# Redesigning a minibinder for a Bacillaceae histidine kinase

The target was a histidine kinase from Bacillaceae, possibly a single domain of it.

Target sequence: MVGKEELIEAYREQLKIVLESKVEEFQMLGYERVTTEDVWKCLKTRKWKKVASDVRLYELVNDVLTLTANDYMTFLTMKAYQAPLWSFEEYENK

Starting binder: MSEKKVKRIEKVIEKIIKKVKSEEIKELLRELKKAVEKGDKEAQEKIFKALIEEVEDEEDAGYVAYAIAMVSKEKGKEFIKELKKKSQ

A model of the two together, with the target as the first chain:
């Protein structure tokens, strides 16, 4: 059985088009600096902590589809609270 | 639907056409792009139904689901529901 993170990462290239479109959606809502990496991390944190080994591409597409700006804002807020734990040597919150 | 949103949807559909393997699905997606450009919702719905009937490849199904959802979030969710029925 392939590891959950390895399984999800294998789908990243297939999801690239969908992720880019979500990035553009968030940019239109005012998140100008959002990247595909940010959306990817948000999905892994918010939606993909537990994924079945038989997950299908269309299920992951649905998860990207249903990711909201509110989900992303929540992710950013949680990331900011955890920044000291992640950046013990340097903290960048601007 | 705004002109900017239509243009974005068309660009996404074009990228999806390049990823899809089935020529029949590519042709349907080209027709979907035209229907979106014209704002022809009746044509869009007919194309959605044809896509669910024609799609066989799982990877194609994933890309098609997103294309539909870009046009109509509700129809994309319905399409995914229909895919789950076909896989069960």
């Amino acid at each position: 059985m392939v590891g959950k993170e390895e399984l999800i990462e294998a789908y990243r290239e297939q999801l690239k088009i969908v992720l880019e479109s979500k990035v553009e959606e968030f940019q239109m809502l005012g998140y100008e600096r959002v990247t595909t990496e940010d959306v990817w991390k948000c999905l892994k944190t918010r939606k993909w902590k537990k994924v079945a080994s038989d997950v299908r591409l269309y299920e992951l597409v649905n998860d990207v589809l249903t990711l909201t700006a509110n989900d992303y804002m929540t992710f950013l807020t949680m990331k900011a609270y955890q920044a000291p734990l992640w950046s013990f040597e340097e903290y960048e919150n601007k | 639907m705004s002109e900017k949103k239509v243009k974005r949807i068309e660009k996404v559909i074009e990228k999806i056409i390049k990823k899809v393997k089935s020529e029949e699905i590519k042709e349907l997606l080209r027709e979907l792009k035209k229907a979106v450009e014209k704002g022809d919702k009746e044509a869009q719905e007919k194309i959605f139904k044809a896509l669910i009937e024609e799609v066989e490849d799982e990877e194609d199904a994933g890309y098609v689901a997103y294309a539909i959802a870009m046009v109509s979030k509700e129809k994309g969710k319905e399409f995914i529901k229909e895919l789950k029925k076909k896989s069960q």

Every structure and change in binding described here was predicted by a computer model, and none was measured.

## G62→A

The first mutant added a methyl group to G62, in the binder's fourth helix. The starting design had no reliable docked position, so the glycine had no contacts to assign. The mutant was far more likely to bind, by the model, and became the current lead. A62 rested against the target's L57 and Y58, probably filling a small hydrophobic space while steadying its own helix.

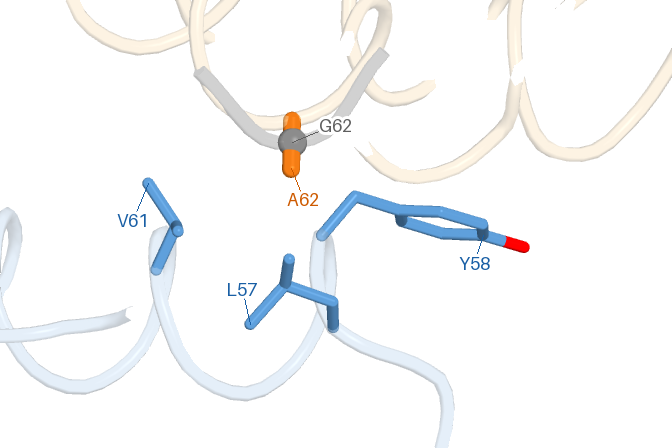
G62→A, with the old residue in gray, the new one in orange, and the target's L57, Y58 and V61 in blue. Only one of the repeated predictions is pictured each time, with dashes for its possible hydrogen bonds; the text goes by what most predictions agree on, which may be fewer bonds.

## A62→D

Aspartate replaced that alanine beside the target's L57 and Y58. The result was a poorer predicted binder, so A62 stayed. D62 formed a salt bridge with the target's R56 but left Y58, and the binder shifted, trading contacts elsewhere. The bridge may not have repaid the cost of putting a charge against hydrophobic residues.

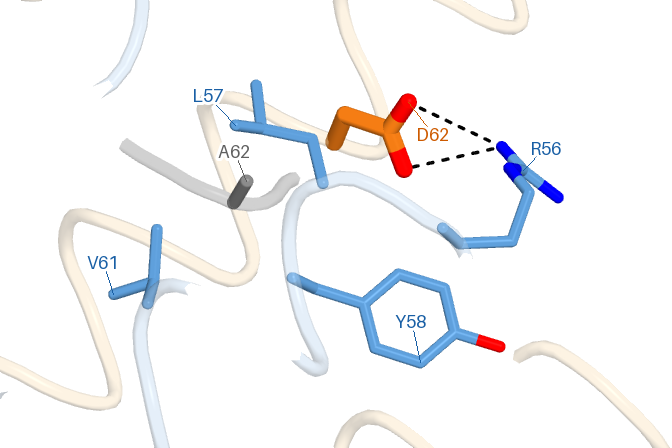
A62→D beside the target's R56, L57, Y58 and V61.

## R8→E and Y66→A

The binder's R8, in helix 1, hydrogen-bonded to the target's S21 and formed a salt bridge with its E24. Y66, in helix 4, also bonded to S21 and lay against the target's V18, V61 and L65. With glutamate and alanine in their places, the design was far less likely to bind, by the model, and was dropped. It had no dependable placement. Charge repulsion, loss of the ring, or both could explain this.

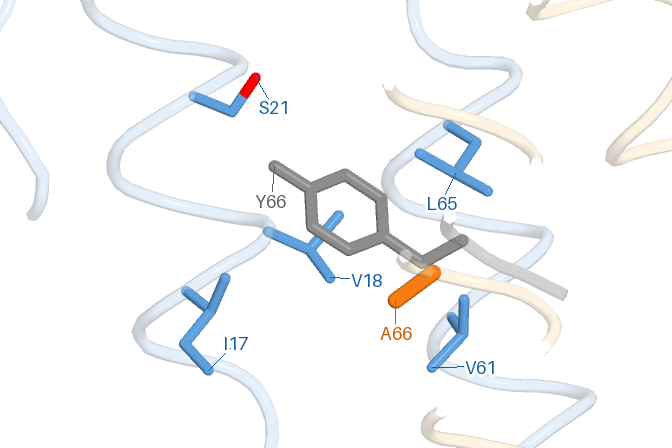
Y66→A with the target's I17, V18, S21, V61 and L65.

## V12→I and S72→D

Neither V12, in the binder's first helix, nor S72, in a loop, touched the target consistently. Replacing both gave a better predicted binder, which became the current lead. I12 only grazed the target's S21 and D72 made no lasting contact, so the contacts did not explain the gain.

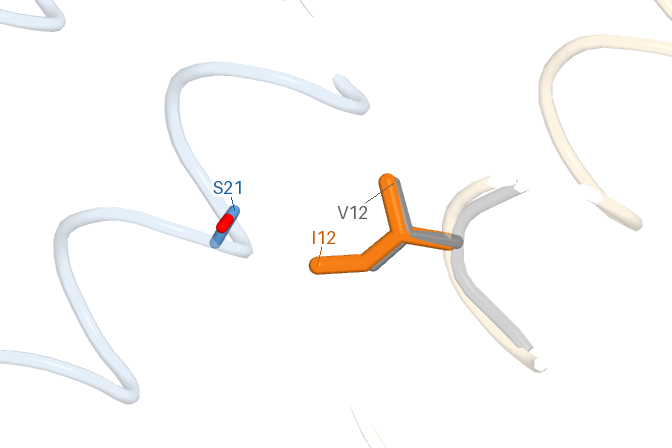
V12→I near the target's S21.

## A62→I and I80→K

This mutant enlarged the binder's A62, next to the target's L57 and Y58, and put a charge at I80, which met the target's N62 from helix 5. It was a much poorer predicted binder and was discarded. The model could not dock it reliably. Branched isoleucine may have crowded the interface, though the lysine could also have been responsible.

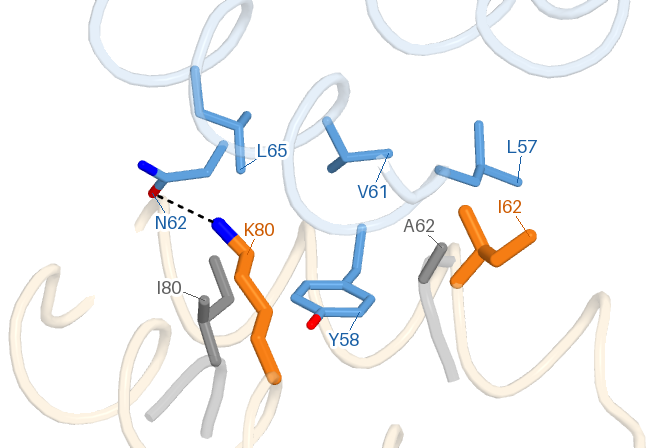
I80→K and A62→I with the target's L57, Y58, V61, N62 and L65.

## K15→L and A62→L

Leucine replaced both K15, which brushed the target's E20 from helix 1, and A62, against the target's L57 and Y58. The model rated this mutant far less likely to bind, and the current lead stood. No convincing complex emerged. Leucine may have fitted badly at 62, but its effect could not be separated from the loss of lysine.

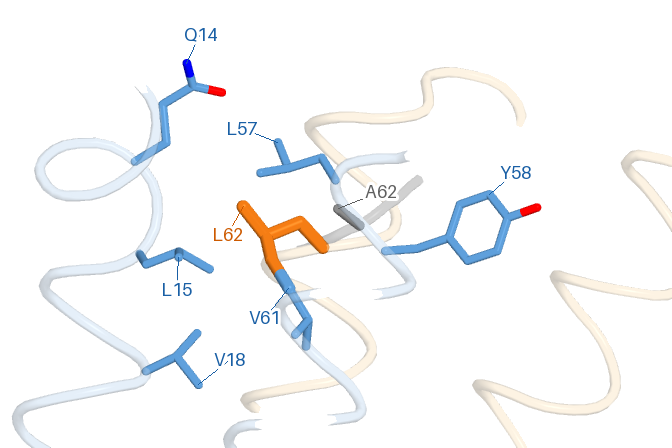
A62→L among the target's Q14, L15, V18, L57, Y58 and V61.

## R8→A and Y66→E

Here the binder's R8, partner of the target's S21 and E24, became alanine, and Y66, on the target's V18, S21 and L65, became glutamate. The pair made a far poorer predicted binder and was not kept. Its placement was uncertain, plausibly because alanine could not supply arginine's bonds and glutamate suited the largely hydrophobic patch badly.

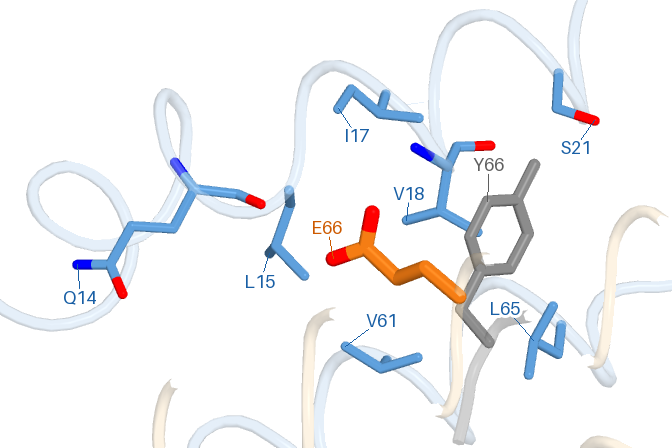
Y66→E with target residues including I17, V18, S21 and L65.

## E37→K and Y66→F

The binder's E37, in helix 2, had no steady contact with the target. Y66→F removed the hydroxyl from a residue that hydrogen-bonded to the target's S21 and touched V18 and L65. This mutant was far more likely to bind, by the model, and both replacements entered the current lead.

F66 lost the hydrogen bond but kept those neighbors and added the target's I17, while the binder's R8 reached the target's M28. A purely hydrophobic ring probably suited this patch better, since burying a hydroxyl means stripping away its water. K37 made no steady contact, but a contribution from it could not be excluded.

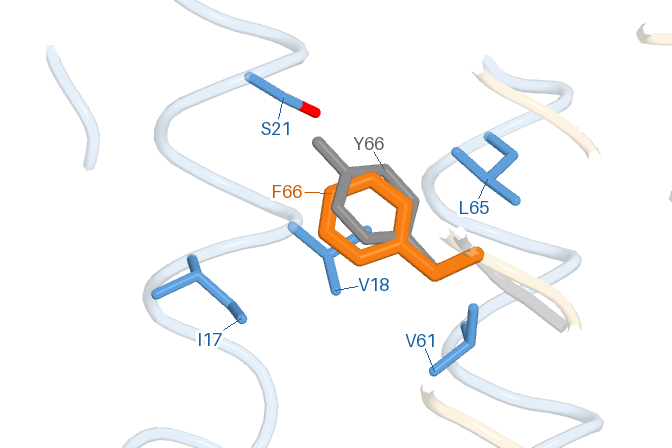
Y66→F with the target's I17, V18, S21, V61 and L65.

## R8→H and E59→K

The binder's R8 now engaged the target's S21 backbone, E24 and M28. The binder's E59, in helix 4, hydrogen-bonded to the target's Q14 and touched L57. Replacing both produced a poorer predicted binder, leaving the current lead unchanged. H8 reached only E24, with a hydrogen bond in place of the salt bridge, and K59 touched Q14 and L57 without hydrogen-bonding. Either loss may have mattered.

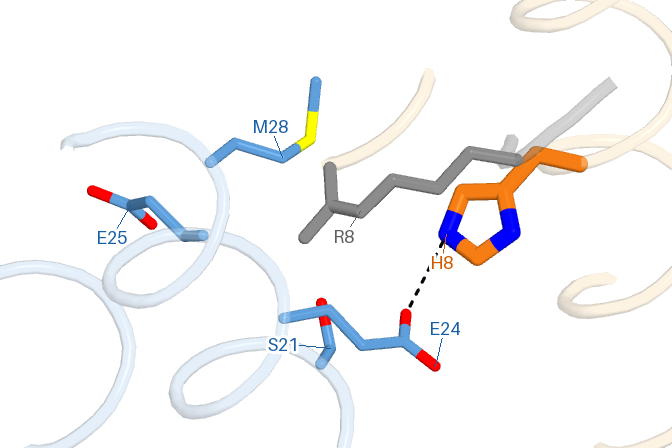
R8→H beside the target's S21, E24, E25 and M28.

## A62→D alongside F66

Aspartate again replaced the alanine facing the target's L57 and Y58, this time in the binder carrying F66. By the model, the mutant was much less likely to bind, and alanine remained. No trustworthy docking was found, consistent with a charge being unwelcome here.

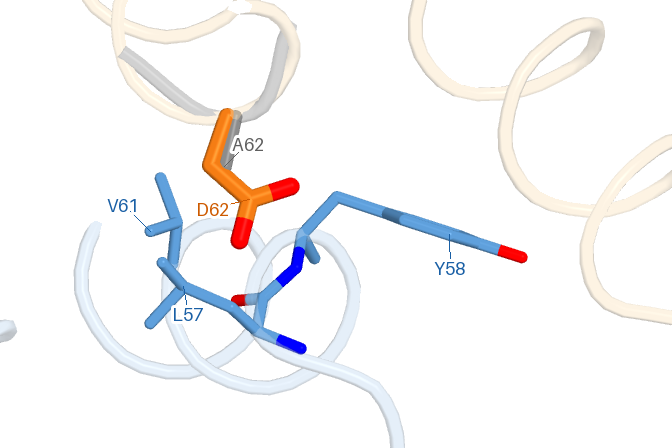
A62→D laid onto the earlier design's pose, with the target's L57, Y58 and V61.

## R8→T and L83→I

These replacements shortened the binder's R8, which spanned the target's S21, E24 and M28, and reshaped L83, which touched the target's Y58 from helix 5. A far poorer predicted binder resulted, and neither was retained. I83 still met Y58, but T8 had no steady contact, and a salt bridge between the binder's K15 and the target's E20 disappeared. Losing arginine's reach seemed the likelier cause, though it was not tested alone.

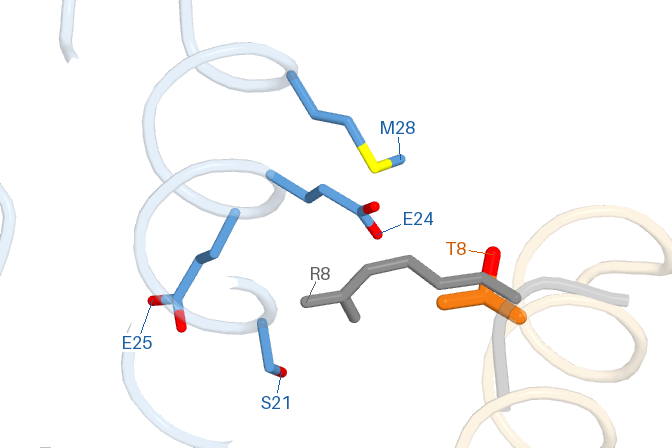
R8→T with the target's S21, E24, E25 and M28.

## R8→Q and Y63→W

Glutamine took R8's place opposite the target's S21, E24 and M28. Tryptophan replaced Y63 in helix 4, which hydrogen-bonded to the target's Q14 backbone and touched I17. The model judged the mutant less likely to bind, and it was set aside. Q8 held only E24. W63 spread over the target's Q14, I17, V18 and L57, but neither it nor the binder's E59 bonded to Q14. Broader packing apparently did not offset the lost polar contacts.

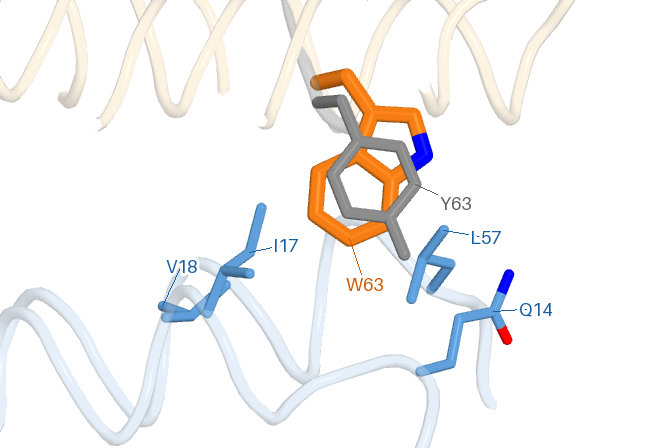
Y63→W against the target's Q14, I17, V18 and L57.

## A62→F

A single replacement put an aromatic ring where the binder's A62 met the target's L57 and Y58. This was a poorer predicted binder, so the current lead held. F62 kept both neighbors and added the target's Q14, L15, I17, V18 and V61. However, the binder's K15 lost its salt bridge to the target's E20, and the binder's E59 lost its bond to Q14. A large residue could evidently fit, but perhaps only by disturbing the surrounding contacts.

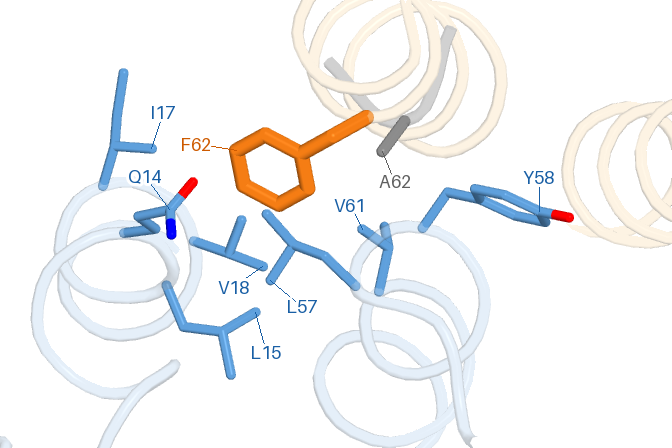
A62→F among the target's Q14, L15, I17, V18, L57, Y58 and V61.

## R8→E and A62→D

Acidic residues replaced both R8, at the target's S21, E24 and M28, and A62, at its L57 and Y58. The mutant was far less likely to bind, by the model, and went no further. D62 formed a salt bridge with the target's R56 and bonded to its L57 backbone, but E8 sat near the target's negatively charged E20. That repulsion probably compounded the loss of arginine's contacts and the cost of aspartate.

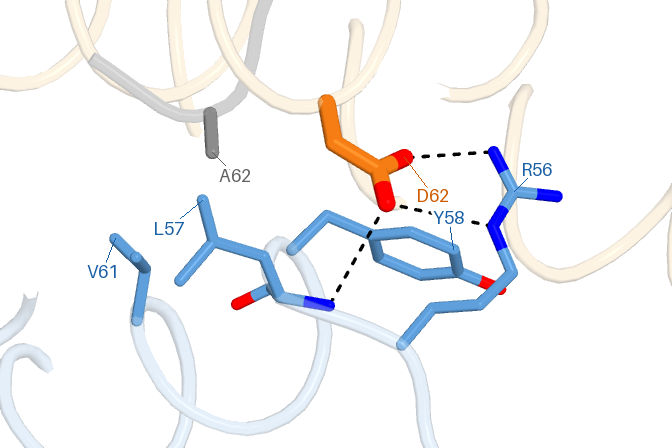
A62→D with the target's R56, L57, Y58 and V61.

## I80→V

Valine trimmed one carbon from the binder's I80, which touched the target's N62. The replacement made a poorer predicted binder, and isoleucine stayed. V80 touched the target's Y58, E59 and N62, and the binder's K84 gained a salt bridge to that E59. Meanwhile, the binder's K15 lost its bridge, and its E58 and E59 lost packing contacts. The gains around helix 5 may have come at the expense of the other helices.

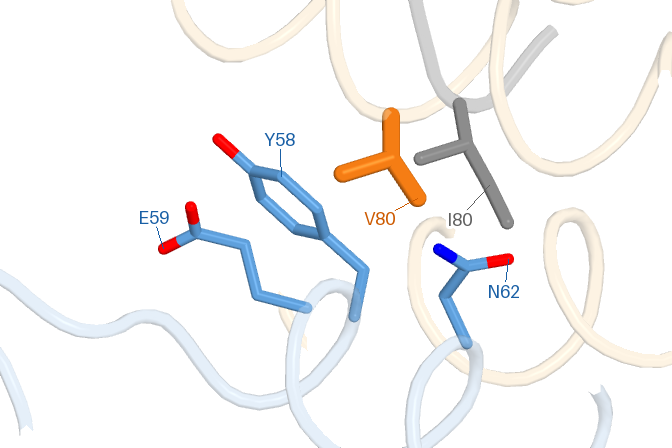
I80→V beside the target's Y58, E59 and N62.

## R8→M and I80→L

Methionine removed the charge from the binder's R8, facing the target's S21, E24 and M28, while leucine replaced I80 at the target's N62. By the model, this design was less likely to bind, and it was not adopted. L80 added contact with the target's Y58, but M8 merely leaned on E24. Length without charge seemed insufficient, although leucine may have shared the blame.

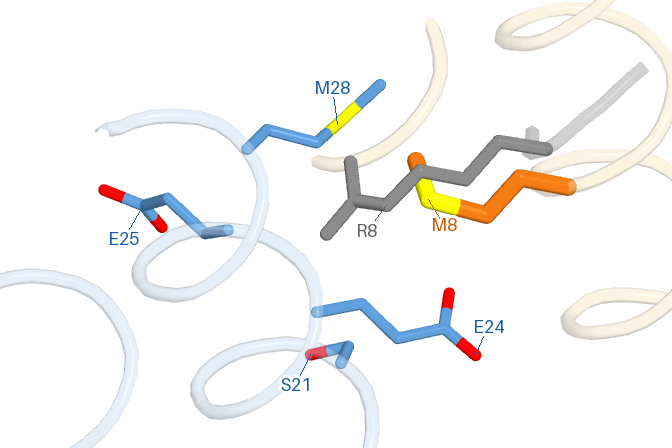
R8→M near the target's S21, E24, E25 and M28.

## A62→D and F66→I

This mutant changed the binder's A62, on the target's L57 and Y58, and F66, on the target's I17, V18, S21 and L65. It was a far poorer predicted binder than the current lead and had no reliable docked position. Aspartate had already hurt on its own, so the cost of losing the ring remained unclear.

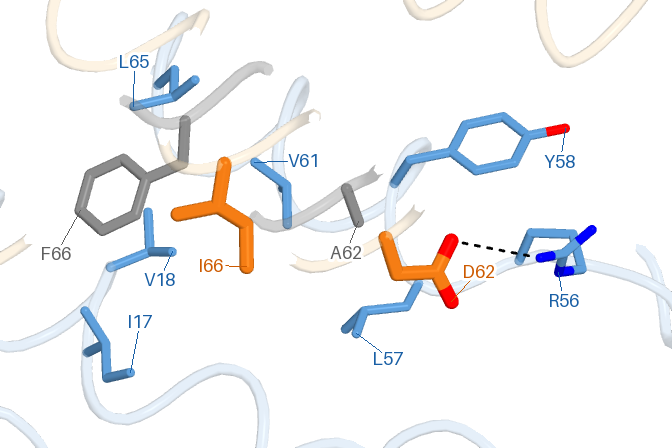
F66→I and A62→D with target residues including I17, V18, L57, Y58 and L65.

## What this target wants from a binder

The best design carried V12→I, E37→K, G62→A, Y66→F and S72→D, and was a far better predicted binder than the starting sequence.

Final binder: MSEKKVKRIEKIIEKIIKKVKSEEIKELLRELKKAVKKGDKEAQEKIFKALIEEVEDEEDAAYVAFAIAMVDKEKGKEFIKELKKKSQ

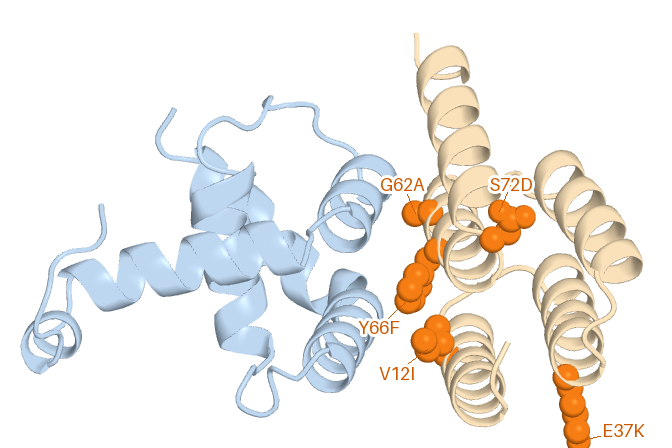
The final complex, with the target in pale blue, the binder in pale orange, and side chains that differ from the start as orange spheres.

The predictions favored a hydrophobic center on binder helix 4: alanine at 62 against the target's L57 and Y58, and phenylalanine at 66 against its I17, V18 and L65. Only the alanine's benefit was shown in isolation.

Around that center, they favored a long, positive side chain at binder position 8, where arginine reached the target's S21, E24 and M28. Every mutant lacking it fared worse, though each carried a second replacement. The best design also paired the binder's K15 and E58 with the target's E20 and R56, and hydrogen-bonded the binder's E59 and Y63 to the target's Q14. On helix 5, hydrophobic I80 and L83 covered the target's N62 and Y58.

The predictions argued against glycine, aspartate or bulky residues at binder position 62 and against valine at 80. Less directly, they disfavored removing the ring at 66 or putting an acid at 8. Extra contacts at one position were no guarantee of a better predicted binder when established ones were lost elsewhere.